# Side-chain substitutions in a minibinder against a Burkholderiaceae response regulatory domain-containing protein

Target sequence: MEDGIDNRNGNAKAQFDEADRRLGVAEARIRSLFANPLANEAVRQSALEDYREARLLWLSADAVLRSTSVIDKPPRQVGRRIVILRGNAHVGESVALLLRLRGFSTTVVPAHRAEEAIAHGPASAVVVDVERDPDDACMLAVNTVNSHPRTRIVAMVPPTLERYAWRGFDAVLVKPVSIDVIAHAIMGDSGA

Starting minibinder sequence: MTIKEIYEKLKKVLPDEEIVEFLFLNYSIDEVLKFLKENNPKLYKKYKKEIEEFQKEDKEEEKQ

Co-folded model of the target and the binder:
Amino acid sequence: MEDGIDNRNGNAKAQFDEADRRLGVAEARIRSLFANPLANEAVRQSALEDYREARLLWLSADAVLRSTSVIDKPPRQVGRRIVILRGNAHVGESVALLLRLRGFSTTVVPAHRAEEAIAHGPASAVVVDVERDPDDACMLAVNTVNSHPRTRIVAMVPPTLERYAWRGFDAVLVKPVSIDVIAHAIMGDSGA
Amino acid sequence: MTIKEIYEKLKKVLPDEEIVEFLFLNYSIDEVLKFLKENNPKLYKKYKKEIEEFQKEDKEEEKQ
Repeated sequence: MEDGIDNRNGNAKAQFDEADRRLGVAEARIRSLFANPLANEAVRQSALEDYREARLLWLSADAVLRSTSVIDKPPRQVGRRIVILRGNAHVGESVALLLRLRGFSTTVVPAHRAEEAIAHGPASAVVVDVERDPDDACMLAVNTVNSHPRTRIVAMVPPTLERYAWRGFDAVLVKPVSIDVIAHAIMGDSGA
Repeated sequence: MTIKEIYEKLKKVLPDEEIVEFLFLNYSIDEVLKFLKENNPKLYKKYKKEIEEFQKEDKEEEKQ
């Protein structure tokens, strides 16, 4: 029997963190099974049901967390400049599109132009699509924190690099990720 | 698997807009737009309009 507002706040965050972890696992499983044309159909169907459950739990936990927070809405995103350092895949352009639909101002640049793009104008956040060299990505993140301490820096990393000792990033997101998770990371945890 | 097959399986568990965002993050923008034109014209019009505006702005910035 749960009562008391203080217990709800702590419980809500813990439930959200667990739901977020479970959703990440379920998303990775679905992408793996759908990328494999030889995967067993019954296994794919089970993974879809697990994903549905994880998604519903995540949405429920998110709704509870928001109802116990002083912040009812995320801060306005209009005019927040986001720099996206794209890799070779199309994901950088898709992230830029989906963030623009949420009100962000986005610029997509290749990784070799990262320092120029970050130095040229203030950015609210930088999103780094890490493909190959985690040490180069960490160096960029540390340098950005030192030079632009108000700029958030978020990594999107492949699962093979999940356990790397990431330095300098405000958040490290293991691909595949939803755009809602990316947007949340860019804005930071402002639930206080 | 094709985009349509993935869409139909995800439709069992997700609303259309969440599926389309999933598709944009896993397939090229052109592939997803082609699918939407054939299978969900309402969402096609929404995203096509936004993508065209985004692409026009990028071209103007690059012509500095």

The target was a response regulatory domain-containing protein from Burkholderiaceae, or possibly one domain of it. The site was largely helical. Target Phe34, Glu41, Arg44 and Leu48 faced the first helix and N-terminus of the 64-residue binder, while the target stretch from His90 to Arg102, together with Ser178 and Ile179, mainly received its second and fourth helices.

None of these binders was made or assayed, and all structures and binding effects were predictions. A script derived each mutant from the best design so far, called the incumbent. Substitutions always refer to the binder.

## p.Leu14Ile and p.Leu25Lys

Binder Leu14, in a loop, rested on target Tyr51, and Leu25, in helix 2, sat against target Leu98, Ser178 and Ile179. I read the prediction as a large loss for binding. No reliable complex emerged. Burying a charge among nonpolar residues was a plausible cause, although the isoleucine may have contributed.

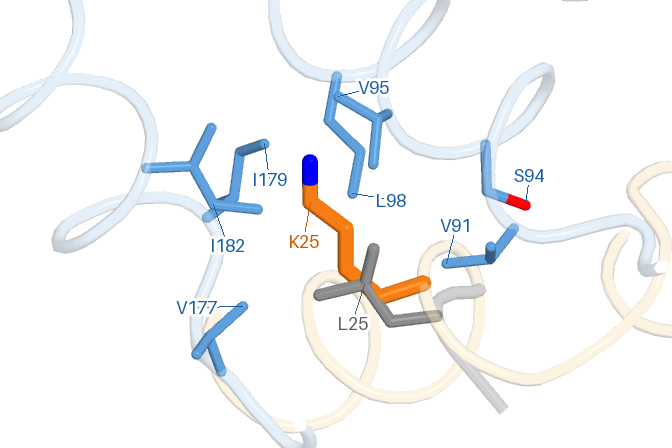
Substitution p.Leu25Lys overlaid on the earlier pose, with the old side chain gray, the new one orange and target residues, including Val95, Leu98 and Ile179, blue. These views use one predicted model apiece and draw its polar contacts as dashes; the text counts only contacts that most of the models share.

## p.Lys9Tyr and p.Glu18Gln

Binder Lys9, in helix 1, touched target Phe34 and formed a salt bridge with Glu41. Binder Glu18, in helix 2, paired with target Arg55. This mutant's predicted grip was tighter than before, and it became the incumbent. Tyr9 lay against target Phe34, Glu41, Arg44 and Leu48 and hydrogen-bonded to Glu41, while Gln18 hydrogen-bonded to target Arg55. The ring's broader contact may have outweighed the lost salt bridges.

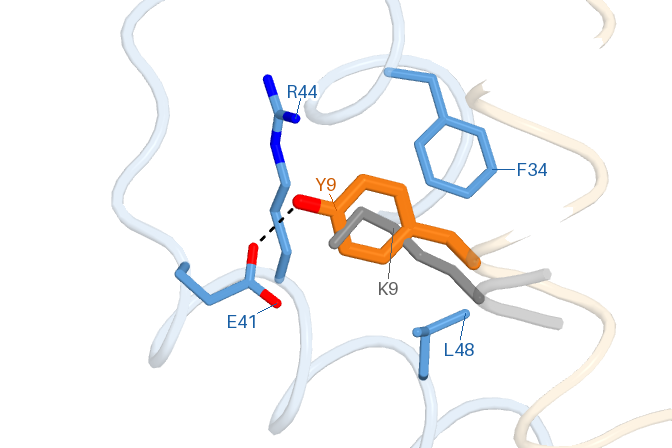
Substitution p.Lys9Tyr with target Phe34, Glu41, Arg44 and Leu48.

## p.Val13Lys, p.Pro15Gly, p.Ile29Arg and p.Phe54Tyr

Binder Val13 (helix 1) contacted target Leu48 and Arg52, Ile29 (helix 3) met target Glu93, and Phe54 (helix 4) met target Ala96 and Arg100. Loop residue Pro15 had no consistent partner. What followed these changes was a predicted impairment of binding. Arg29 formed a salt bridge with target Glu93 and Tyr54 reached target Val108, but the binder shifted: Lys13 moved to target Val64, and binder residues 1, 6 and 9 left target Phe34. That displacement probably cost more than the new contacts returned.

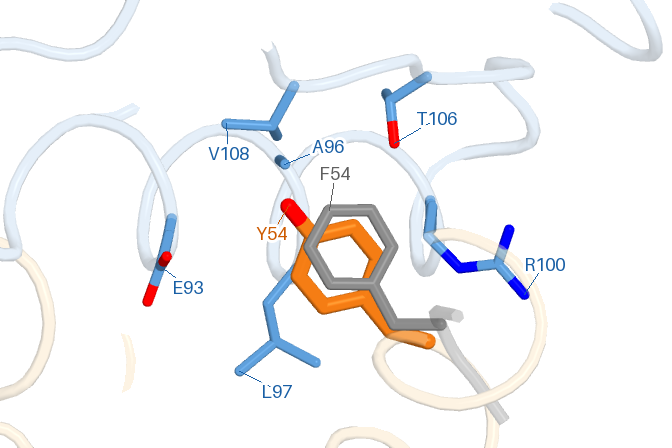
Substitution p.Phe54Tyr with target Ala96, Arg100 and Val108.

## p.Leu25Tyr and p.Glu61His

Binder Leu25 nestled among target Val95, Leu98, Ser178 and Ile179, whereas Glu61, in helix 4, only grazed target Thr107. Computed affinity was far lower than the incumbent's, and the binder could not be placed with confidence. Tyrosine may have been too bulky for the space that leucine filled.

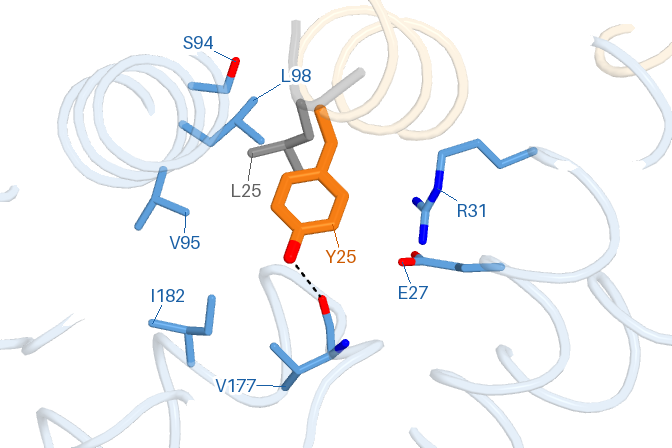
Substitution p.Leu25Tyr with target Ser94, Val95 and Leu98.

## p.Leu25Phe, p.Ile29Arg, p.Phe54Arg and p.Asp58Tyr

Binder Leu25 occupied the same pocket, Ile29 adjoined target Glu93, and Phe54 covered target Ala96 and Arg100. Asp58, in helix 4, made no lasting contact. After these substitutions, the binder was expected to show a large loss in affinity relative to the incumbent. Its position was uncertain. Crowding at position 25 and a positive charge beside target Arg100 were both possible causes.

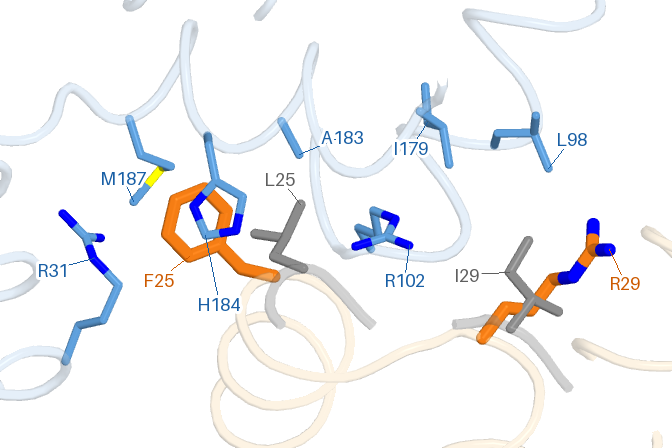
Substitutions p.Leu25Phe and p.Ile29Arg with target Leu98, Arg102 and Ile179.

## p.Met1Val, p.Ile6Tyr, p.Ser28Ala and p.Phe54Gln

Binder Met1 touched target Phe34 and Arg44, sharing a backbone hydrogen bond with the former. Ile6, in helix 1, also met target Phe34, loop residue Ser28 met target His90, and Phe54 met target Ala96 and Arg100. The mutant ranked below the incumbent in predicted binding. Val1 and Tyr6 stayed on target Phe34, but the backbone bond and the Arg44 contact disappeared, and Ala28 scarcely reached target His90. Gln54 added a hydrogen bond to the backbone of target Leu97, which apparently did not offset these scattered losses.

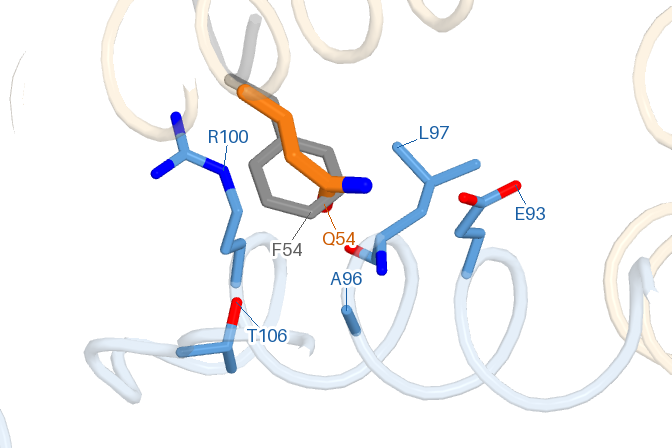
Substitution p.Phe54Gln with target Ala96, Leu97 and Arg100.

## p.Met1Arg, p.Glu21Asn, p.Phe24Lys and p.Leu25Glu

Besides Met1 on target Phe34 and Leu25 in its pocket, this mutant replaced two further helix 2 residues. Glu21 touched target Leu98 and paired with Arg102, while Phe24 lay on target Leu97 and Leu98, its backbone hydrogen-bonded to Ser94. As I saw it, the computed result was a severe loss for binding. No dependable arrangement was found, plausibly because three hydrophobic contact residues had become charged.

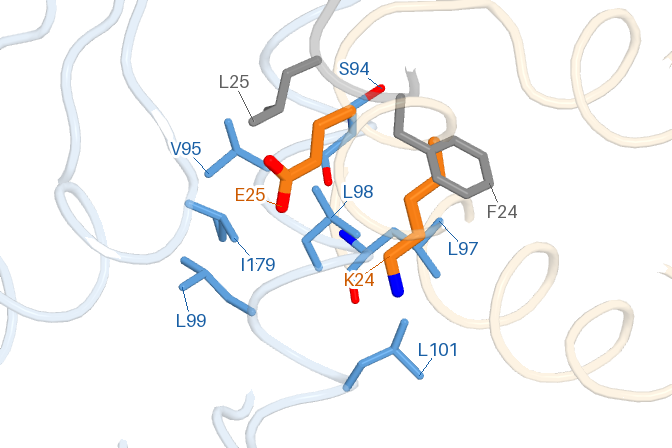
Substitutions p.Leu25Glu and p.Phe24Lys overlaid on the earlier pose, with target Leu97, Leu98 and Ile179.

## p.Ile6Val, p.Ile51Val, p.Gln55Arg and p.Asp58Tyr

Binder Ile6 contacted target Phe34. In helix 4, Ile51 contacted target Leu97, while Gln55 and Asp58 had no regular partners. The modelled grip was tighter than before, and all four substitutions were carried forward. Both valines kept the existing contacts, binder Arg55 brushed target Glu93, and Tyr58 brushed target Val108. Charge complementarity may have helped, but such faint contacts did not clearly explain the gain.

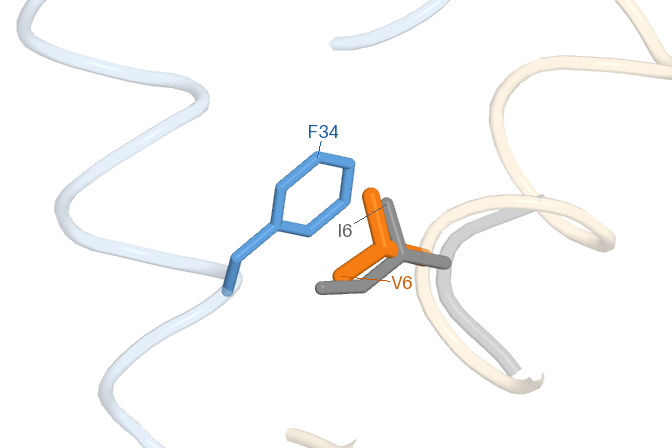
Substitution p.Ile6Val with target Phe34.

## p.Ser28Gln and p.Glu50Tyr

Binder Ser28 adjoined target His90, and Glu50, in helix 4, adjoined target Leu101. The predicted consequence of changing them was a severe impairment of binding. Both new residues kept those partners, and binder Glu61 even gained a salt bridge with target Arg100, so the contacts did not account for the loss. One or both positions may have had little tolerance for added bulk.

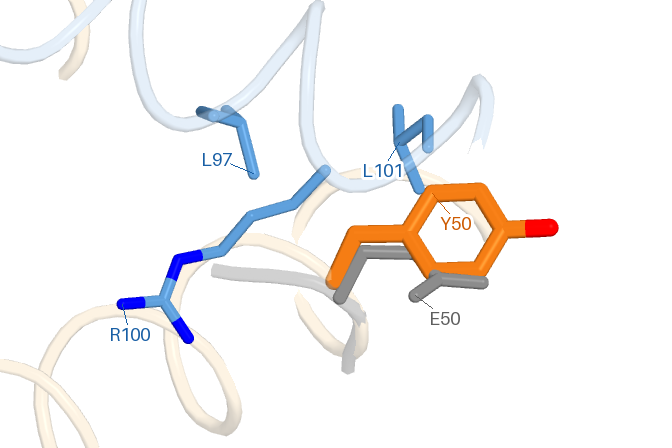
Substitution p.Glu50Tyr with target Leu97, Arg100 and Leu101.

## p.Val32Thr and p.Glu50Asp

Binder Val32, in helix 3, had no stable contact with the target, and Glu50 lay against target Leu101. Predicted affinity was higher than the incumbent's, and the mutant replaced it. Thr32 remained without a partner and Asp50 retained target Leu101, while binder Leu25 and Ile29 both gained contact with target Ser94. The benefit may therefore have been indirect, through a small change in seating.

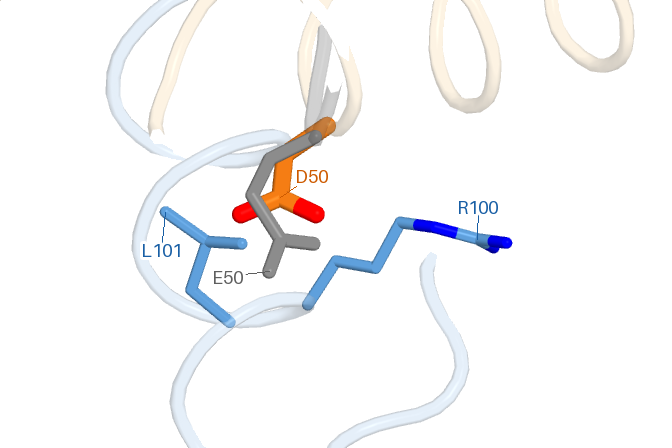
Substitution p.Glu50Asp with target Arg100 and Leu101.

## p.Leu10Val, p.Glu21Ala, p.Glu53Ala and p.Glu57Phe

Binder Leu10, in helix 1, touched target Phe34. Glu21 met target Leu98 and Ile179 and paired with Arg102, despite lying near target Asp180. In helix 4, Glu57 paired with target Arg100 and Glu53 had no steady partner. After these substitutions, affinity was expected to fall far below the incumbent's. The complex could not be modelled reliably, perhaps because two salt bridges had been removed at once.

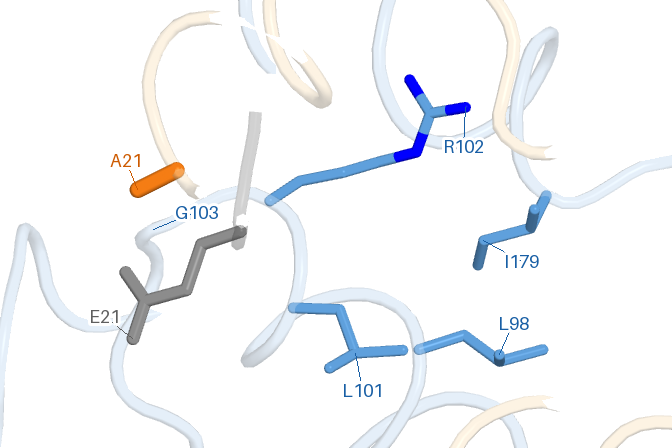
Substitution p.Glu21Ala with target Leu98, Arg102 and Ile179.

## p.Lys12Arg and p.Phe54Leu

Binder Lys12, in helix 1, skimmed target Glu41 and Gln45, and Phe54 spanned target Glu93, Ala96, Leu97 and Arg100. The mutant was predicted to rank below the incumbent as a binder. Arg12 gained a salt bridge with target Glu41 and a hydrogen bond to Gln45, but Leu54 no longer reached target Glu93. Loss of the broad aromatic face was the likelier cause, though it was not isolated.

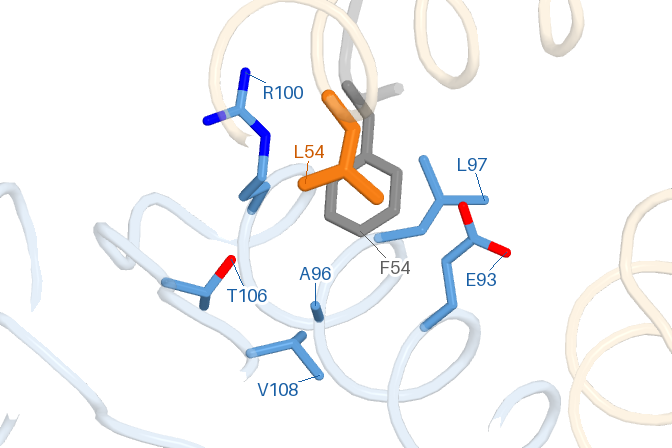
Substitution p.Phe54Leu with target Glu93, Ala96, Leu97 and Arg100.

## p.Glu21Gln, p.Phe24Trp, p.Leu25Ala and p.Asn26Gln

All four positions lay in binder helix 2. Glu21 paired with target Arg102, Phe24 covered target Leu97 and Leu98, Leu25 filled its pocket, and Asn26 just reached target Pro176. I took the prediction as a heavy loss for binding. No trustworthy placement resulted. Alanine probably underfilled the pocket, although the lost charge and larger ring could also have mattered.

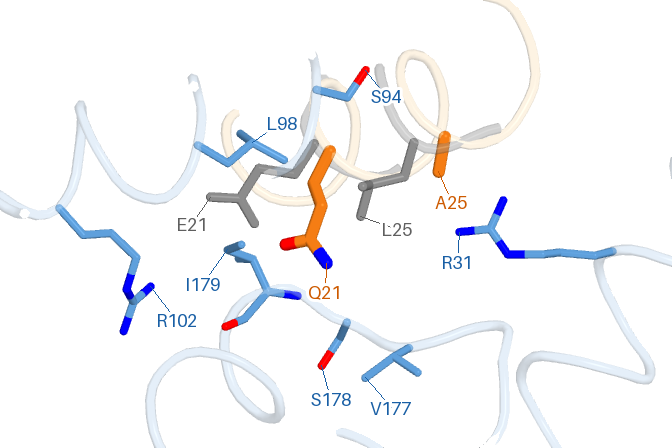
Substitutions p.Leu25Ala and p.Glu21Gln with target Leu98, Arg102 and Ile179.

## p.Phe24Lys and p.Glu57Gln

Binder Phe24 rested on target Leu97 and Leu98, and Glu57 formed a salt bridge with target Arg100. The mutant's predicted grip was far looser than before, with no well-defined bound position. Lysine presumably covered the two leucines poorly, while glutamine could not preserve the charge pair.

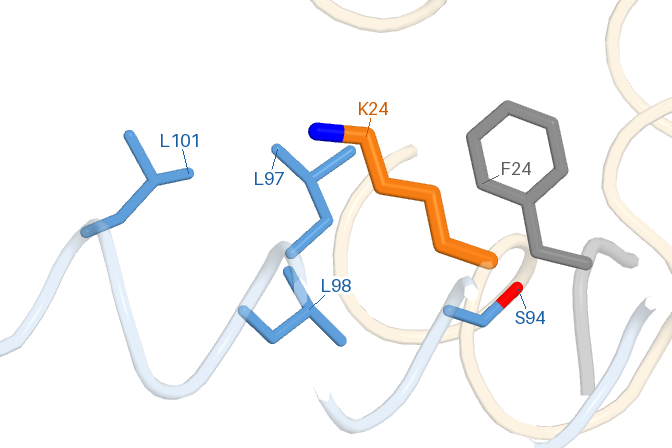
Substitution p.Phe24Lys with target Ser94, Leu97, Leu98 and Leu101.

## p.Ile19Val, p.Asn26Tyr, p.Ile29Pro and p.Tyr47Trp

Binder Ile19 (helix 2) and Tyr47 (helix 4) had no persistent contacts in the incumbent. Asn26 grazed target Pro176, and Ile29 lay on target Glu93, Ser94 and Leu97. What followed was a predicted enhancement of binding, and the mutant became the incumbent. Tyr26 engaged target Phe34 and Pro176, and Trp47 covered target Leu98 and Leu101. Val19 had no partner and Pro29 made only marginal contacts, while binder Tyr58 gained a hydrogen bond to the backbone of target Val108. The new aromatic contacts probably outweighed the packing given up.

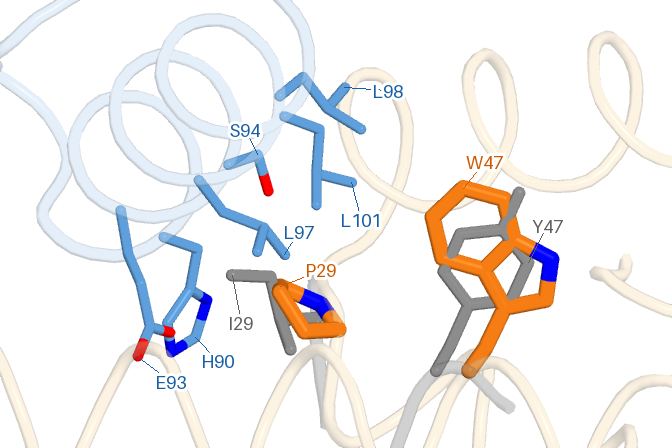
Substitutions p.Ile29Pro and p.Tyr47Trp with target His90, Glu93, Leu98 and Leu101.

## The resulting design and the target's preferences

This last mutant was the best overall, with predicted binding far better than that of the starting design. It carried p.Ile6Val, p.Lys9Tyr, p.Glu18Gln, p.Ile19Val, p.Asn26Tyr, p.Ile29Pro, p.Val32Thr, p.Tyr47Trp, p.Glu50Asp, p.Ile51Val, p.Gln55Arg and p.Asp58Tyr, and its interface was modelled with confidence.

Final sequence: MTIKEVYEYLKKVLPDEQVVEFLFLYYSPDETLKFLKENNPKLYKKWKKDVEEFRKEYKEEEKQ

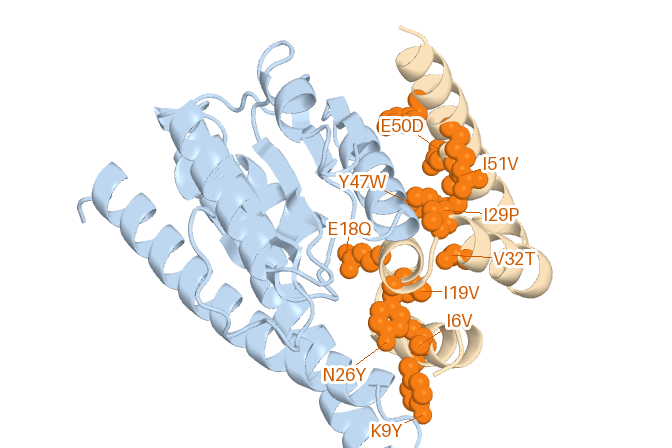
The final complex, with the target pale blue, the binder pale orange and side chains that differ from the start as orange spheres.

Because substitutions always came in groups, preferences at individual positions remained inferences. The predictions favored a hydrophobic center, with binder Leu25 against target Val95, Leu98 and Ile179, and binder Phe24 and Phe54 along the target helix bearing Leu97. Around it, they favored aromatic binder residues: Tyr9 by target Arg44 and Leu48, Tyr26 by Pro176, Trp47 by Leu101 and Tyr58 by Val108. Target Phe34 was best kept covered, as it was by binder Met1, Val6, Leu10, Phe22 and Tyr26.

The favored polar pairings set binder Glu21 against target Arg102, binder Glu57 and Glu61 against target Arg100, and binder Arg55 against target Glu93. Neutral Gln18 sufficed opposite the target's own Arg55.

The predictions disfavored every mutant in which binder Leu25 became charged, aromatic or smaller, every mutant that replaced Phe24 or Phe54, and every one that removed the acid at position 21 or 57. They also argued against enlarging positions 28 and 50 together, and against accepting new polar contacts at the expense of established hydrophobic packing.